Designing a minibinder against a metal-dependent hydrolase

The target is a metal-dependent hydrolase from Acidobacteriota, possibly a single domain of the protein.

Target sequence: MDQNSSDWTECETTKHQDHVIAHVLGATVLGWFIAGEAAHLLLDIGFLWTIYLDGEMNLLPQGVAISEMDANEITSADKTEVAFDAQLLLSEGREATGLKRFTAAPVECLITTVECFAANSNRRIVVNGEEAKIEVVTSLETAKVSVFTYPG

Starting binder, 66 residues: QRSDSYLRRFLYYLPYFIEYVEERGEGNPERIRRLIAIARRLIRETDDPEIKKELSEALKRLLRLQ

Predicted complex (target, then binder):
């Protein structure tokens, strides 16, 4: 896969990224959705962790994060579906069914640490869990955001 | 065995988490219990005595948050 090329180099994190990462330690990823050229990971602590194309990050209570997304990022109808899905995930966990906008996390990722890699204008954010990991891979050139999961 | 990068990143971020909890007087008790369990496991599994020492100090700080 292109994200595994020999060109990936671990990159320094900004102070803001460090504070976000520290606040997600020990949380479990319930699921995610992609919108506004970003990945939005819902955590079992009730926060939405947003990872942008350039690898920058934000962390907000999920209701605040969703309400602040504008029409350029997500339609009002999609916002309603995202908000409903978030409530299902928070109440039922990653085994929730009937989700319309979120992808439920197919692995249990209890976050232990986060590693950041760069290759040219691409970023790879590795969310390491105890038993699995989740990777967010972005490309500024193509404006693509992808999420991959790996066991163990 | 976890890689050195993994262990150093865990040790790098954990003090930020601890300082946040200490300053706010709040923490999710379940998240603190999870981090304690993780730290204990990493101490058992780590061969590097310096990393064991750092993990043990972090564990002591986590236990105070309970």
């Amino acid at each position: 896969m292109d994200q595994n090329s020999s060109d990936w180099t671990e990159c320094e994190t900004t102070k803001h990224q460090d504070h976000v990462i520290a606040h997600v330690l020990g949380a479990t990823v319930l699921g995610w959705f992609i919108a506004g050229e970003a990945a939005h990971l819902l955590l079992d602590i009730g926060f939405l962790w947003t990872i942008y194309l350039d690898g920058e990050m934000n962390l907000l209570p999920q209701g605040v994060a969703i309400s602040e997304m504008d029409a350029n990022e997500i339609t009002s109808a999609d916002k309603t579906e995202v908000a409903f899905d978030a409530q299902l995930l928070l109440s039922e966990g990653r085994e929730a069914t009937g989700l319309k906008r979120f992808t439920a996390a197919p692995v249990e990722c209890l976050i232990t640490t986060v590693e950041c890699f760069a290759a040219n204008s691409n970023r790879r954010i590795v969310v390491n869990g105890e038993e699995a990991k989740i990777e967010v891979v972005t490309s500024l050139e193509t404006a693509k955001v992808s999420v991959f999961t790996y066991p163990g | 065995q976890r890689s050195d990068s993994y262990l150093r990143r865990f040790l790098y971020y954990l003090p930020y988490f601890i300082e946040y909890v200490e300053e706010r007087g709040e923490g999710n008790p379940e998240r603190i219990r999870r981090l304690i369990a993780i730290a204990r496991r990493l101490i058992r599994e780590t061969d590097d005595p310096e990393i064991k020492k750092e993990l043990s100090e972090a564990l002591k700080r986590l236990l105070r948050l309970q």

The target site includes a helical stretch from Asp18 to Val24, strand residues Leu110 and Thr112 to Glu115, and loops carrying Glu10, Leu25, Gly26 and Glu130. The binder meets it mainly with its first two helices. All structures here are predicted, and every binding outcome is computed from them rather than measured. Each candidate mutates the binder and is compared with the best design so far, initially the starting one.

Binder Arg34, in the second helix, forms a salt bridge with target Asp44, hydrogen-bonds to the Gly26 backbone and rests against Leu110. After p.Arg34Asn, is predicted binding up, down or flat?

Prediction: Down. Asn34 keeps the Gly26 and Leu110 contacts but loses the salt bridge, which probably explains the drop in this setting.

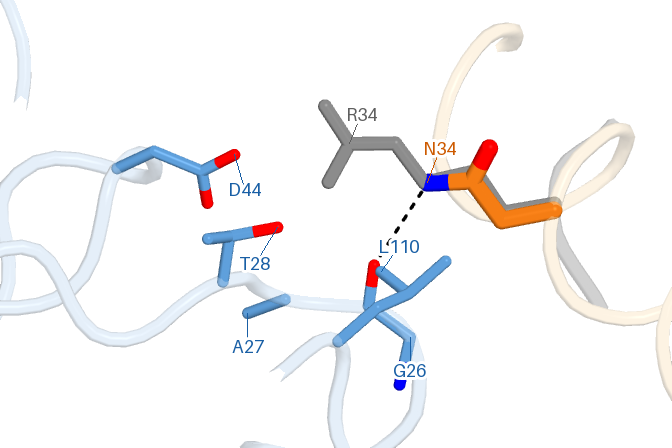
Close-up of p.Arg34Asn near target Gly26, Asp44 and Leu110, with the old side chain gray, the new one orange and target residues blue. Here and below, any dashes link polar atoms that lie close in one sampled model; the text follows the consensus of the predictions, so the two can differ.

In the first helix, binder Ser5 grazes target Glu10 and Glu115, while binder Tyr13 lies against Asp18, Ile21 and Leu25. If p.Ser5Arg and p.Tyr13Glu were the only differences, would predicted binding stay the same?

Prediction: No, it falls sharply. Arg5 pairs with both glutamates, but binder Arg9 loses its bridge to Glu10. Glu13 keeps Ile21 and shifts toward target Thr113 and the Val114 backbone. A carboxylate may suit this partly greasy patch poorly, though either mutation could be responsible.

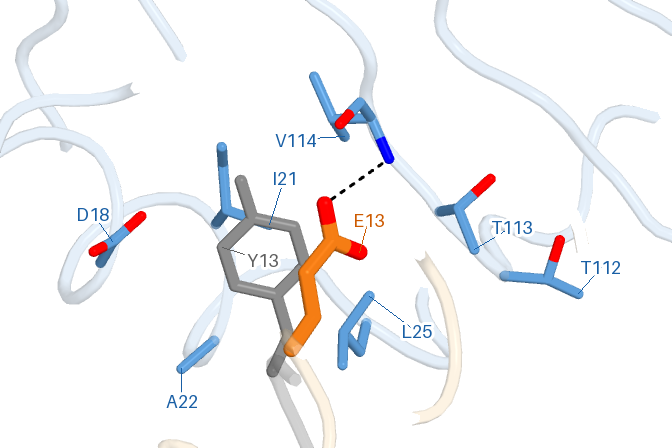
The p.Tyr13Glu mutation among target Asp18, Ile21, Leu25 and Val114.

Binder Phe10, in the first helix, leans on target Thr112. Does p.Phe10Tyr weaken the predicted interaction?

Prediction: Yes, it weakens. Tyr10 still touches Thr112, and it and binder Arg9 gain backbone hydrogen bonds with target Thr113. These contacts do not explain the loss.

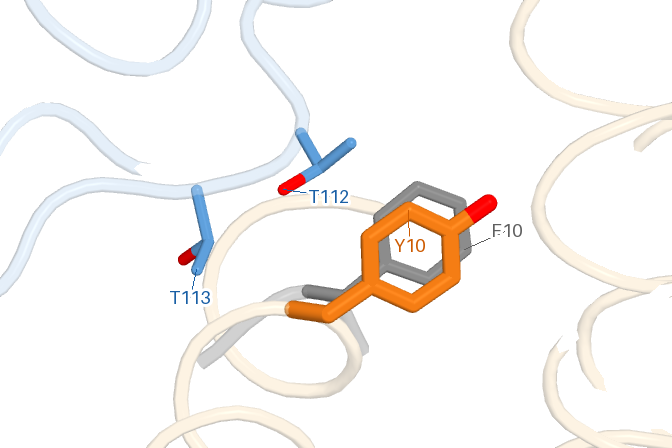
The p.Phe10Tyr mutation beside target Thr112 and Thr113.

Along the first helix, binder Arg9 pairs with target Glu10 and touches Thr113, binder Phe17 brushes Ala22, and binder Tyr20 meets His23. Do p.Arg9Glu, p.Phe17Pro and p.Tyr20Phe together strengthen predicted binding?

Prediction: No, it becomes far weaker, and no reliable bound arrangement emerges. Charge repulsion from target Glu10 and a proline disturbing the helix are both plausible causes.

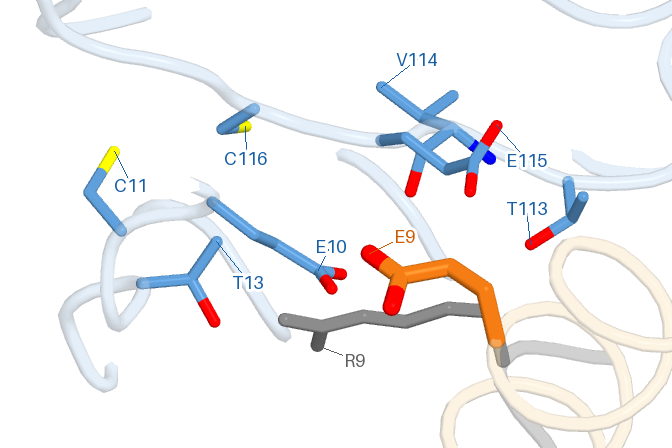
The p.Arg9Glu mutation, overlaid on the earlier design's pose, near target Glu10 and Glu115.

Binder Tyr13 covers target Asp18, Ile21 and Leu25. In the second helix, binder Arg31 hydrogen-bonds to the His23 backbone and touches Gly26 and Ile45, while binder Ile38 meets Thr112 and Glu130. Do p.Tyr13Phe, p.Arg31His and p.Ile38Val make the modelled binder stickier?

Prediction: No, much less sticky. The binder cannot be placed with confidence, and the blame cannot be divided among the mutations.

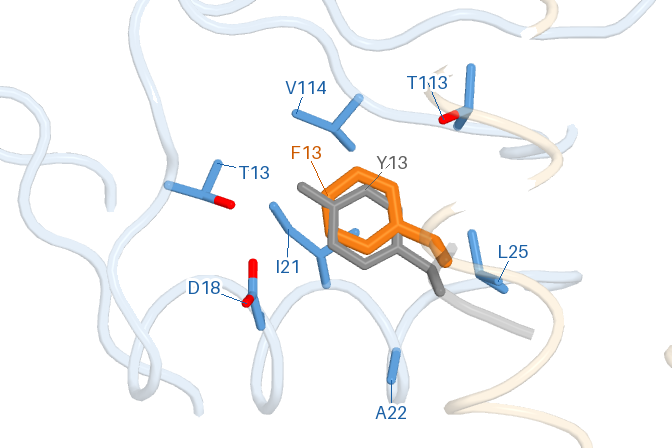
The p.Tyr13Phe mutation near target Asp18, Ile21 and Leu25.

How does p.Tyr13Thr alone, replacing the ring that covers target Asp18, Ile21 and Leu25, affect predicted recognition?

Prediction: Recognition suffers greatly. Thr13 touches Ile21, Ala22 and Leu25 but not Asp18, and binder Arg9 switches from target Glu10 to Asp18. Threonine probably fills this space less well than tyrosine, and it also favors helices less.

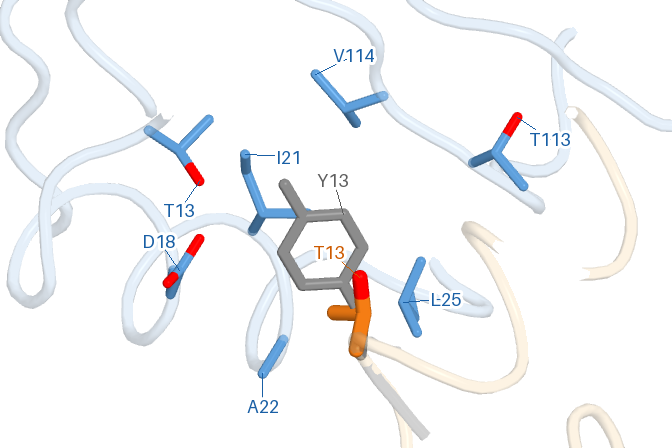
The p.Tyr13Thr mutation facing target Ile21, Ala22 and Leu25.

Binder Arg9 bridges to target Glu10 and rests on Thr113. After p.Arg9Lys, is predicted binding up, down or flat?

Prediction: Up. Lys9 keeps both contacts and adds target Glu115, although binder Tyr6 loses touch with Asn128. The slimmer positive side chain may fit better between the glutamates. This becomes the best design so far.

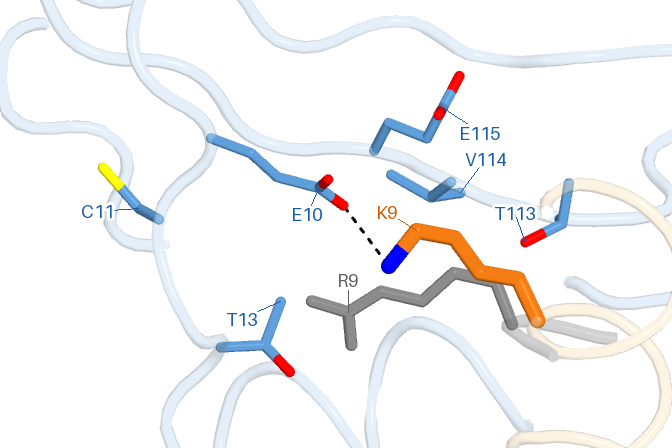
The p.Arg9Lys mutation with target Glu10, Thr113 and Glu115.

Binder Tyr20 sits against target His23. If p.Tyr20Phe were the only difference, would predicted binding stay the same?

Prediction: Yes, about the same. Phe20 makes the same contact, suggesting that the hydroxyl contributes little. The mutation is not kept.

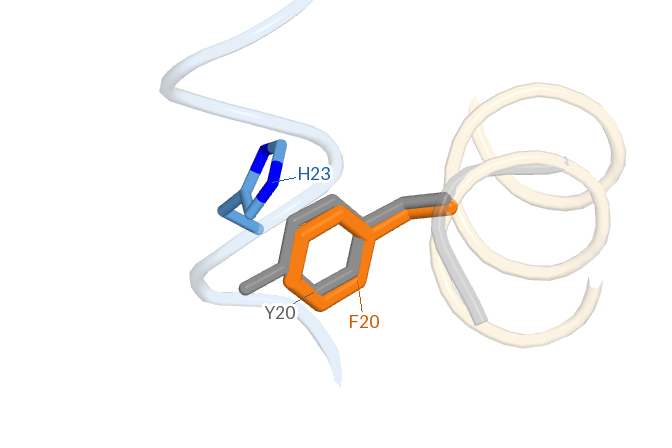
The p.Tyr20Phe mutation next to target His23.

Binder Phe17 skims target Ala22 and Leu25. Binder Arg31 now hydrogen-bonds to the backbone at His23 and Leu25 and touches Gly26 and Ile45. Do p.Phe17Tyr and p.Arg31Asp weaken the predicted interaction?

Prediction: Yes, severely, leaving no dependable model of the complex. Aspartate cannot donate hydrogen bonds to backbone carbonyls, a possible cause, but Tyr17 may contribute too.

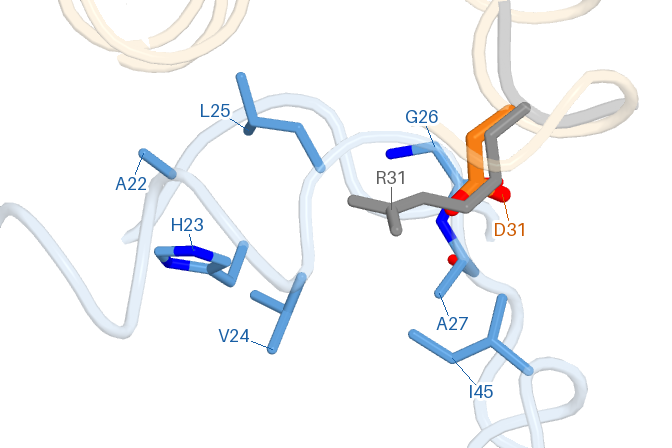
The p.Arg31Asp mutation, overlaid on the earlier design's pose, near target His23, Leu25 and Gly26.

Binder Arg34 still engages target Asp44, Leu110 and the Gly26 backbone. Does p.Arg34Met strengthen predicted binding?

Prediction: No, it becomes much weaker. Met34 retains only Leu110, and smaller contacts shift along the first helix. Asparagine kept the Gly26 hydrogen bond and cost less, so that bond appears to matter.

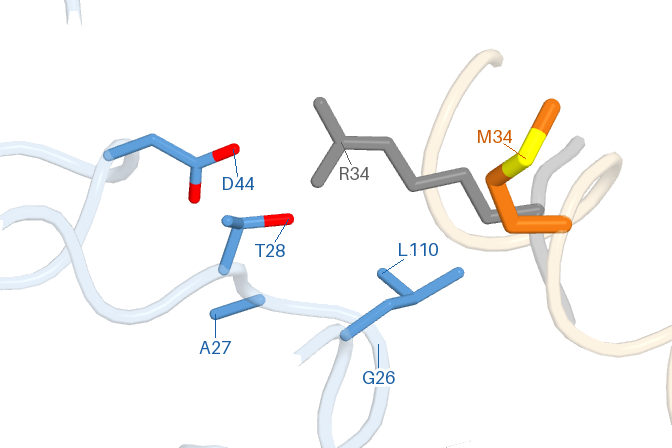
The p.Arg34Met mutation near target Gly26, Asp44 and Leu110.

Binder Arg2, in the opening loop, hydrogen-bonds to the backbone of target Glu130. Binder Tyr16, in the first helix, touches Asp18, His19 and Ala22, and binder Leu35, in the second, touches Leu25 and Gly26. Do p.Arg2Asn, p.Tyr16Leu and p.Leu35Met make the modelled binder stickier?

Prediction: No, about equally sticky. Asn2 makes no lasting contact, Leu16 keeps only Ala22, and Met35 preserves the leucine's contacts. New contacts, including binder Gln1 bonding to the target Gly129 backbone, may offset the losses. None of these mutations is kept.

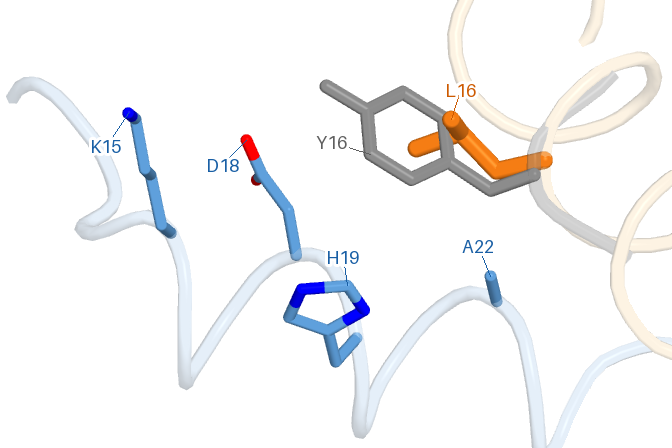
The p.Tyr16Leu mutation alongside target Asp18, His19 and Ala22.

Binder Lys9 pairs with target Glu10 and touches Thr113 and Glu115. What does p.Lys9Phe do to predicted recognition?

Prediction: Recognition suffers badly, and the binder finds no convincing placement. A bulky, uncharged ring probably cannot replace a positive charge beside these glutamates.

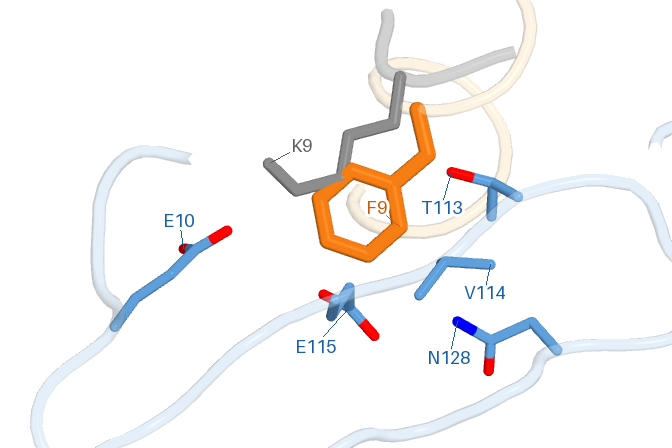
The p.Lys9Phe mutation, overlaid on the earlier design's pose, near target Glu10, Thr113 and Glu115.

Binder Arg2 hydrogen-bonds to the backbone of target Glu130. After p.Arg2Tyr, is predicted binding up, down or flat?

Prediction: Down. Tyr2 still hydrogen-bonds to Glu130, though no longer to its backbone. Since Asn2 lost the contact entirely in a candidate that held level, the contacts offer no clear explanation.

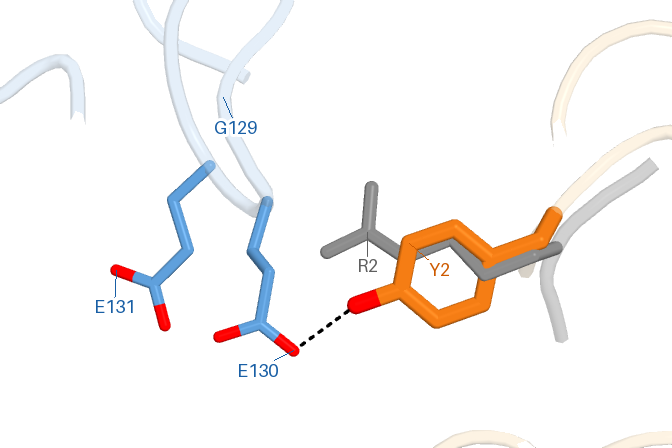
The p.Arg2Tyr mutation by target Gly129, Glu130 and Glu131.

Binder Tyr13 lies over target Asp18, Ile21 and Leu25, and binder Asn28, in a loop, just reaches Ile45. If p.Tyr13Lys and p.Asn28Val were the only differences, would predicted binding stay the same?

Prediction: No, it drops steeply, despite new salt bridges from Lys13 to target Asp18 and from Lys9 to Glu115. Lys13 still touches Ile21 and Leu25, Val28 has no stable partner, and binder Tyr16 loses Ala22. Charge pairing may be a poor substitute for the tyrosine, though the loop mutation could also hurt.

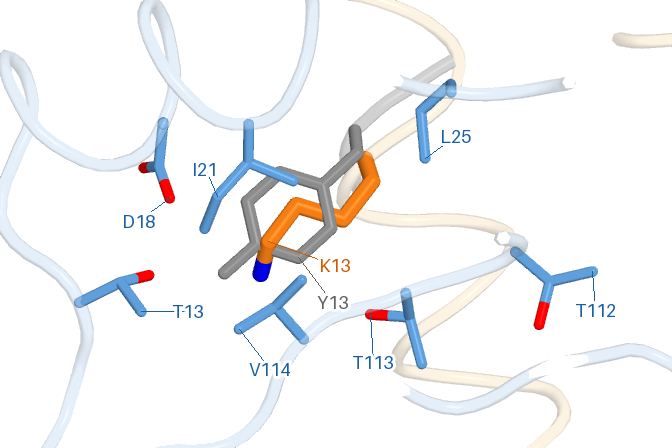
The p.Tyr13Lys mutation with target Asp18, Ile21 and Leu25.

Binder Tyr20 rests on target His23, while binder Arg31 bonds to the backbone at His23 and Leu25 and touches Gly26 and Ile45. Do p.Tyr20Asp and p.Arg31Gln weaken the predicted interaction?

Prediction: No, it tightens. Asp20 adds a hydrogen bond to His23, and Gln31 preserves the arginine's contacts without its charge. Binder Phe17 settles against Ala22 and His23, while binder Phe10 leaves Thr112. The new bond may help, but neither mutation is tested alone. Both enter the best design so far.

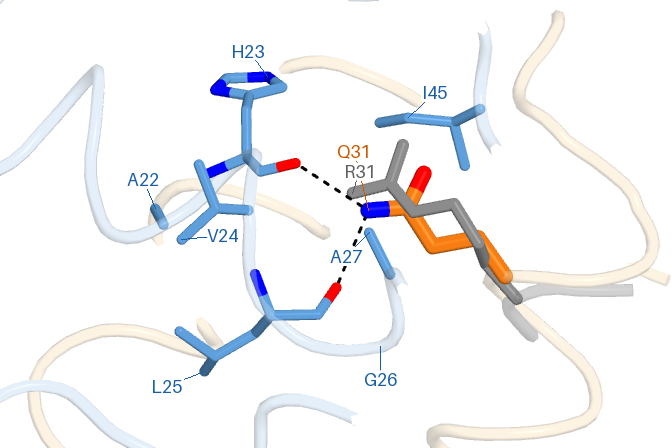
The p.Arg31Gln mutation against target His23, Leu25, Gly26 and Ile45.

Binder Arg34 engages target Gly26, Asp44 and Leu110, binder Ile38 touches Thr112, and binder Leu65, in the third helix, has no regular target contact. Do p.Arg34Asn, p.Ile38Val and p.Leu65Tyr strengthen predicted binding?

Prediction: Yes, they strengthen it, and all are carried forward. Asn34 gives up Asp44 but keeps Leu110 and the Gly26 hydrogen bond. Val38 touches Thr112 and Glu130, and Tyr65 stays off the interface. Binder Phe10 regains Thr112, and Gln31 adds target Ala27. Shorter side chains may let the helices seat closer. Asn34 alone hurt the starting design, so its effect seems to depend on the surrounding sequence.

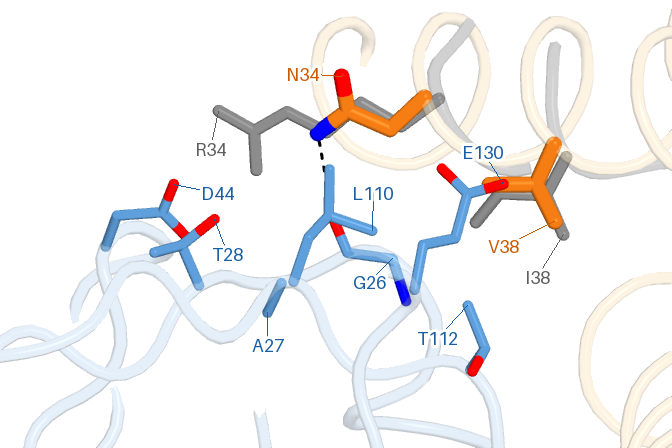
The p.Arg34Asn and p.Ile38Val mutations near target Gly26, Leu110, Thr112 and Glu130.

Binder Phe17 nestles against target Ala22. Does p.Phe17Pro make the modelled binder stickier?

Prediction: No, far less sticky. Pro17 still touches Ala22, but other contacts rearrange: binder Phe10 moves from Thr112 to Leu25, and binder Tyr16 leaves Asp18. Proline lacks a backbone amide hydrogen and probably distorts the first helix.

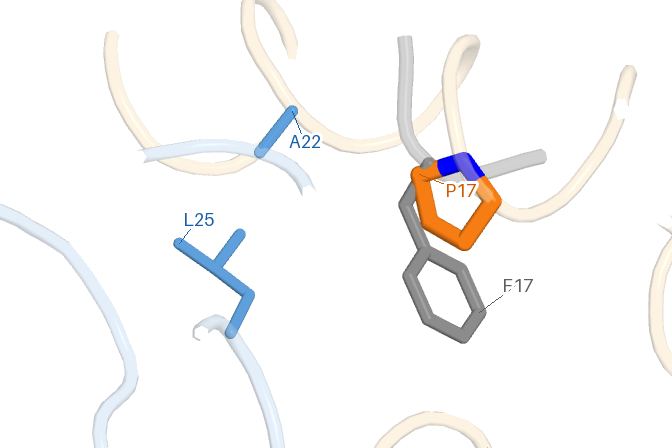
The p.Phe17Pro mutation beside target Ala22 and Leu25.

Binder Gln31 bonds to the target backbone at His23 and Leu25 and touches Gly26, Ala27 and Ile45. How does p.Gln31Leu affect predicted recognition?

Prediction: Recognition suffers greatly. Leu31 keeps the packing but loses the hydrogen bonds, probably leaving target backbone groups covered without a partner.

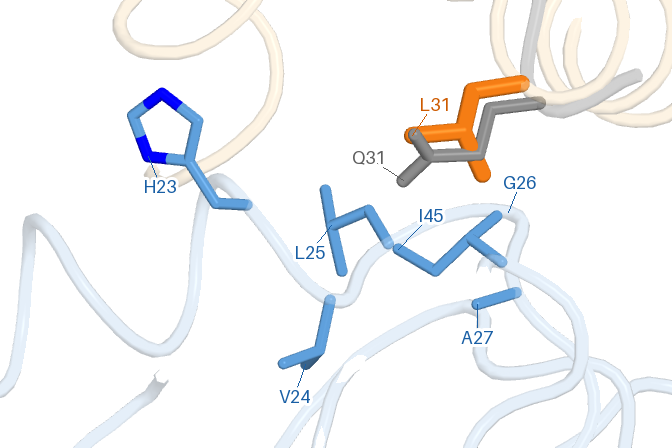
The p.Gln31Leu mutation near target His23, Leu25, Gly26 and Ile45.

The best design overall carries p.Arg9Lys, p.Tyr20Asp, p.Arg31Gln, p.Arg34Asn, p.Ile38Val and p.Leu65Tyr. Its interface is modelled with confidence, and its predicted binding is far better than that of the starting design.

Final sequence: QRSDSYLRKFLYYLPYFIEDVEERGEGNPEQIRNLIAVARRLIRETDDPEIKKELSEALKRLLRYQ

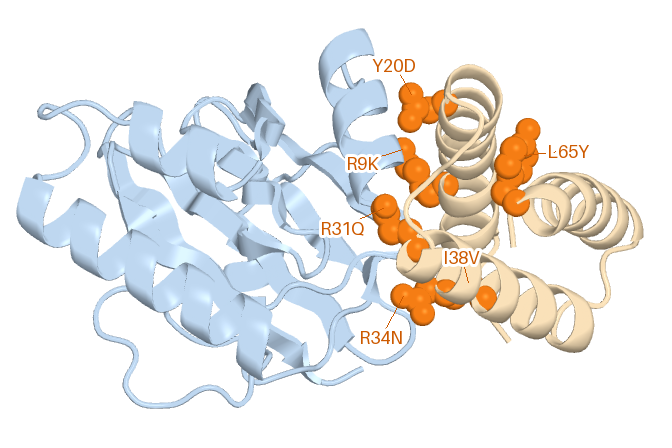
The whole final complex, with the target pale blue, the binder pale orange and side chains that differ from the start as orange spheres.

On the binder's first helix, the predictions favor a positive residue at 9, preferably lysine, facing target Glu10 and Glu115. They also favor phenylalanine over tyrosine at 10, against Thr112, and tyrosine at 13, across Asp18, Ile21 and Leu25. Position 20 accepts either of those rings or, alongside Gln31, an aspartate bonded to target His23.

On the second helix, they favor hydrogen-bond donors aimed at the target backbone from His23 to Gly26: glutamine or arginine at 31, and arginine or, in the right surroundings, asparagine at 34. Nonpolar side chains at 35 and 38 cover target Leu25 and Thr112. Binder Tyr6, Tyr12 and Arg41 also hold target Thr112, Asp18 and Glu130, respectively, but their importance is untested.

The predictions argue against proline at 17, losing the positive charge at 9, small or charged replacements at 13, tyrosine at 2, and purely hydrophobic side chains at 31 or 34.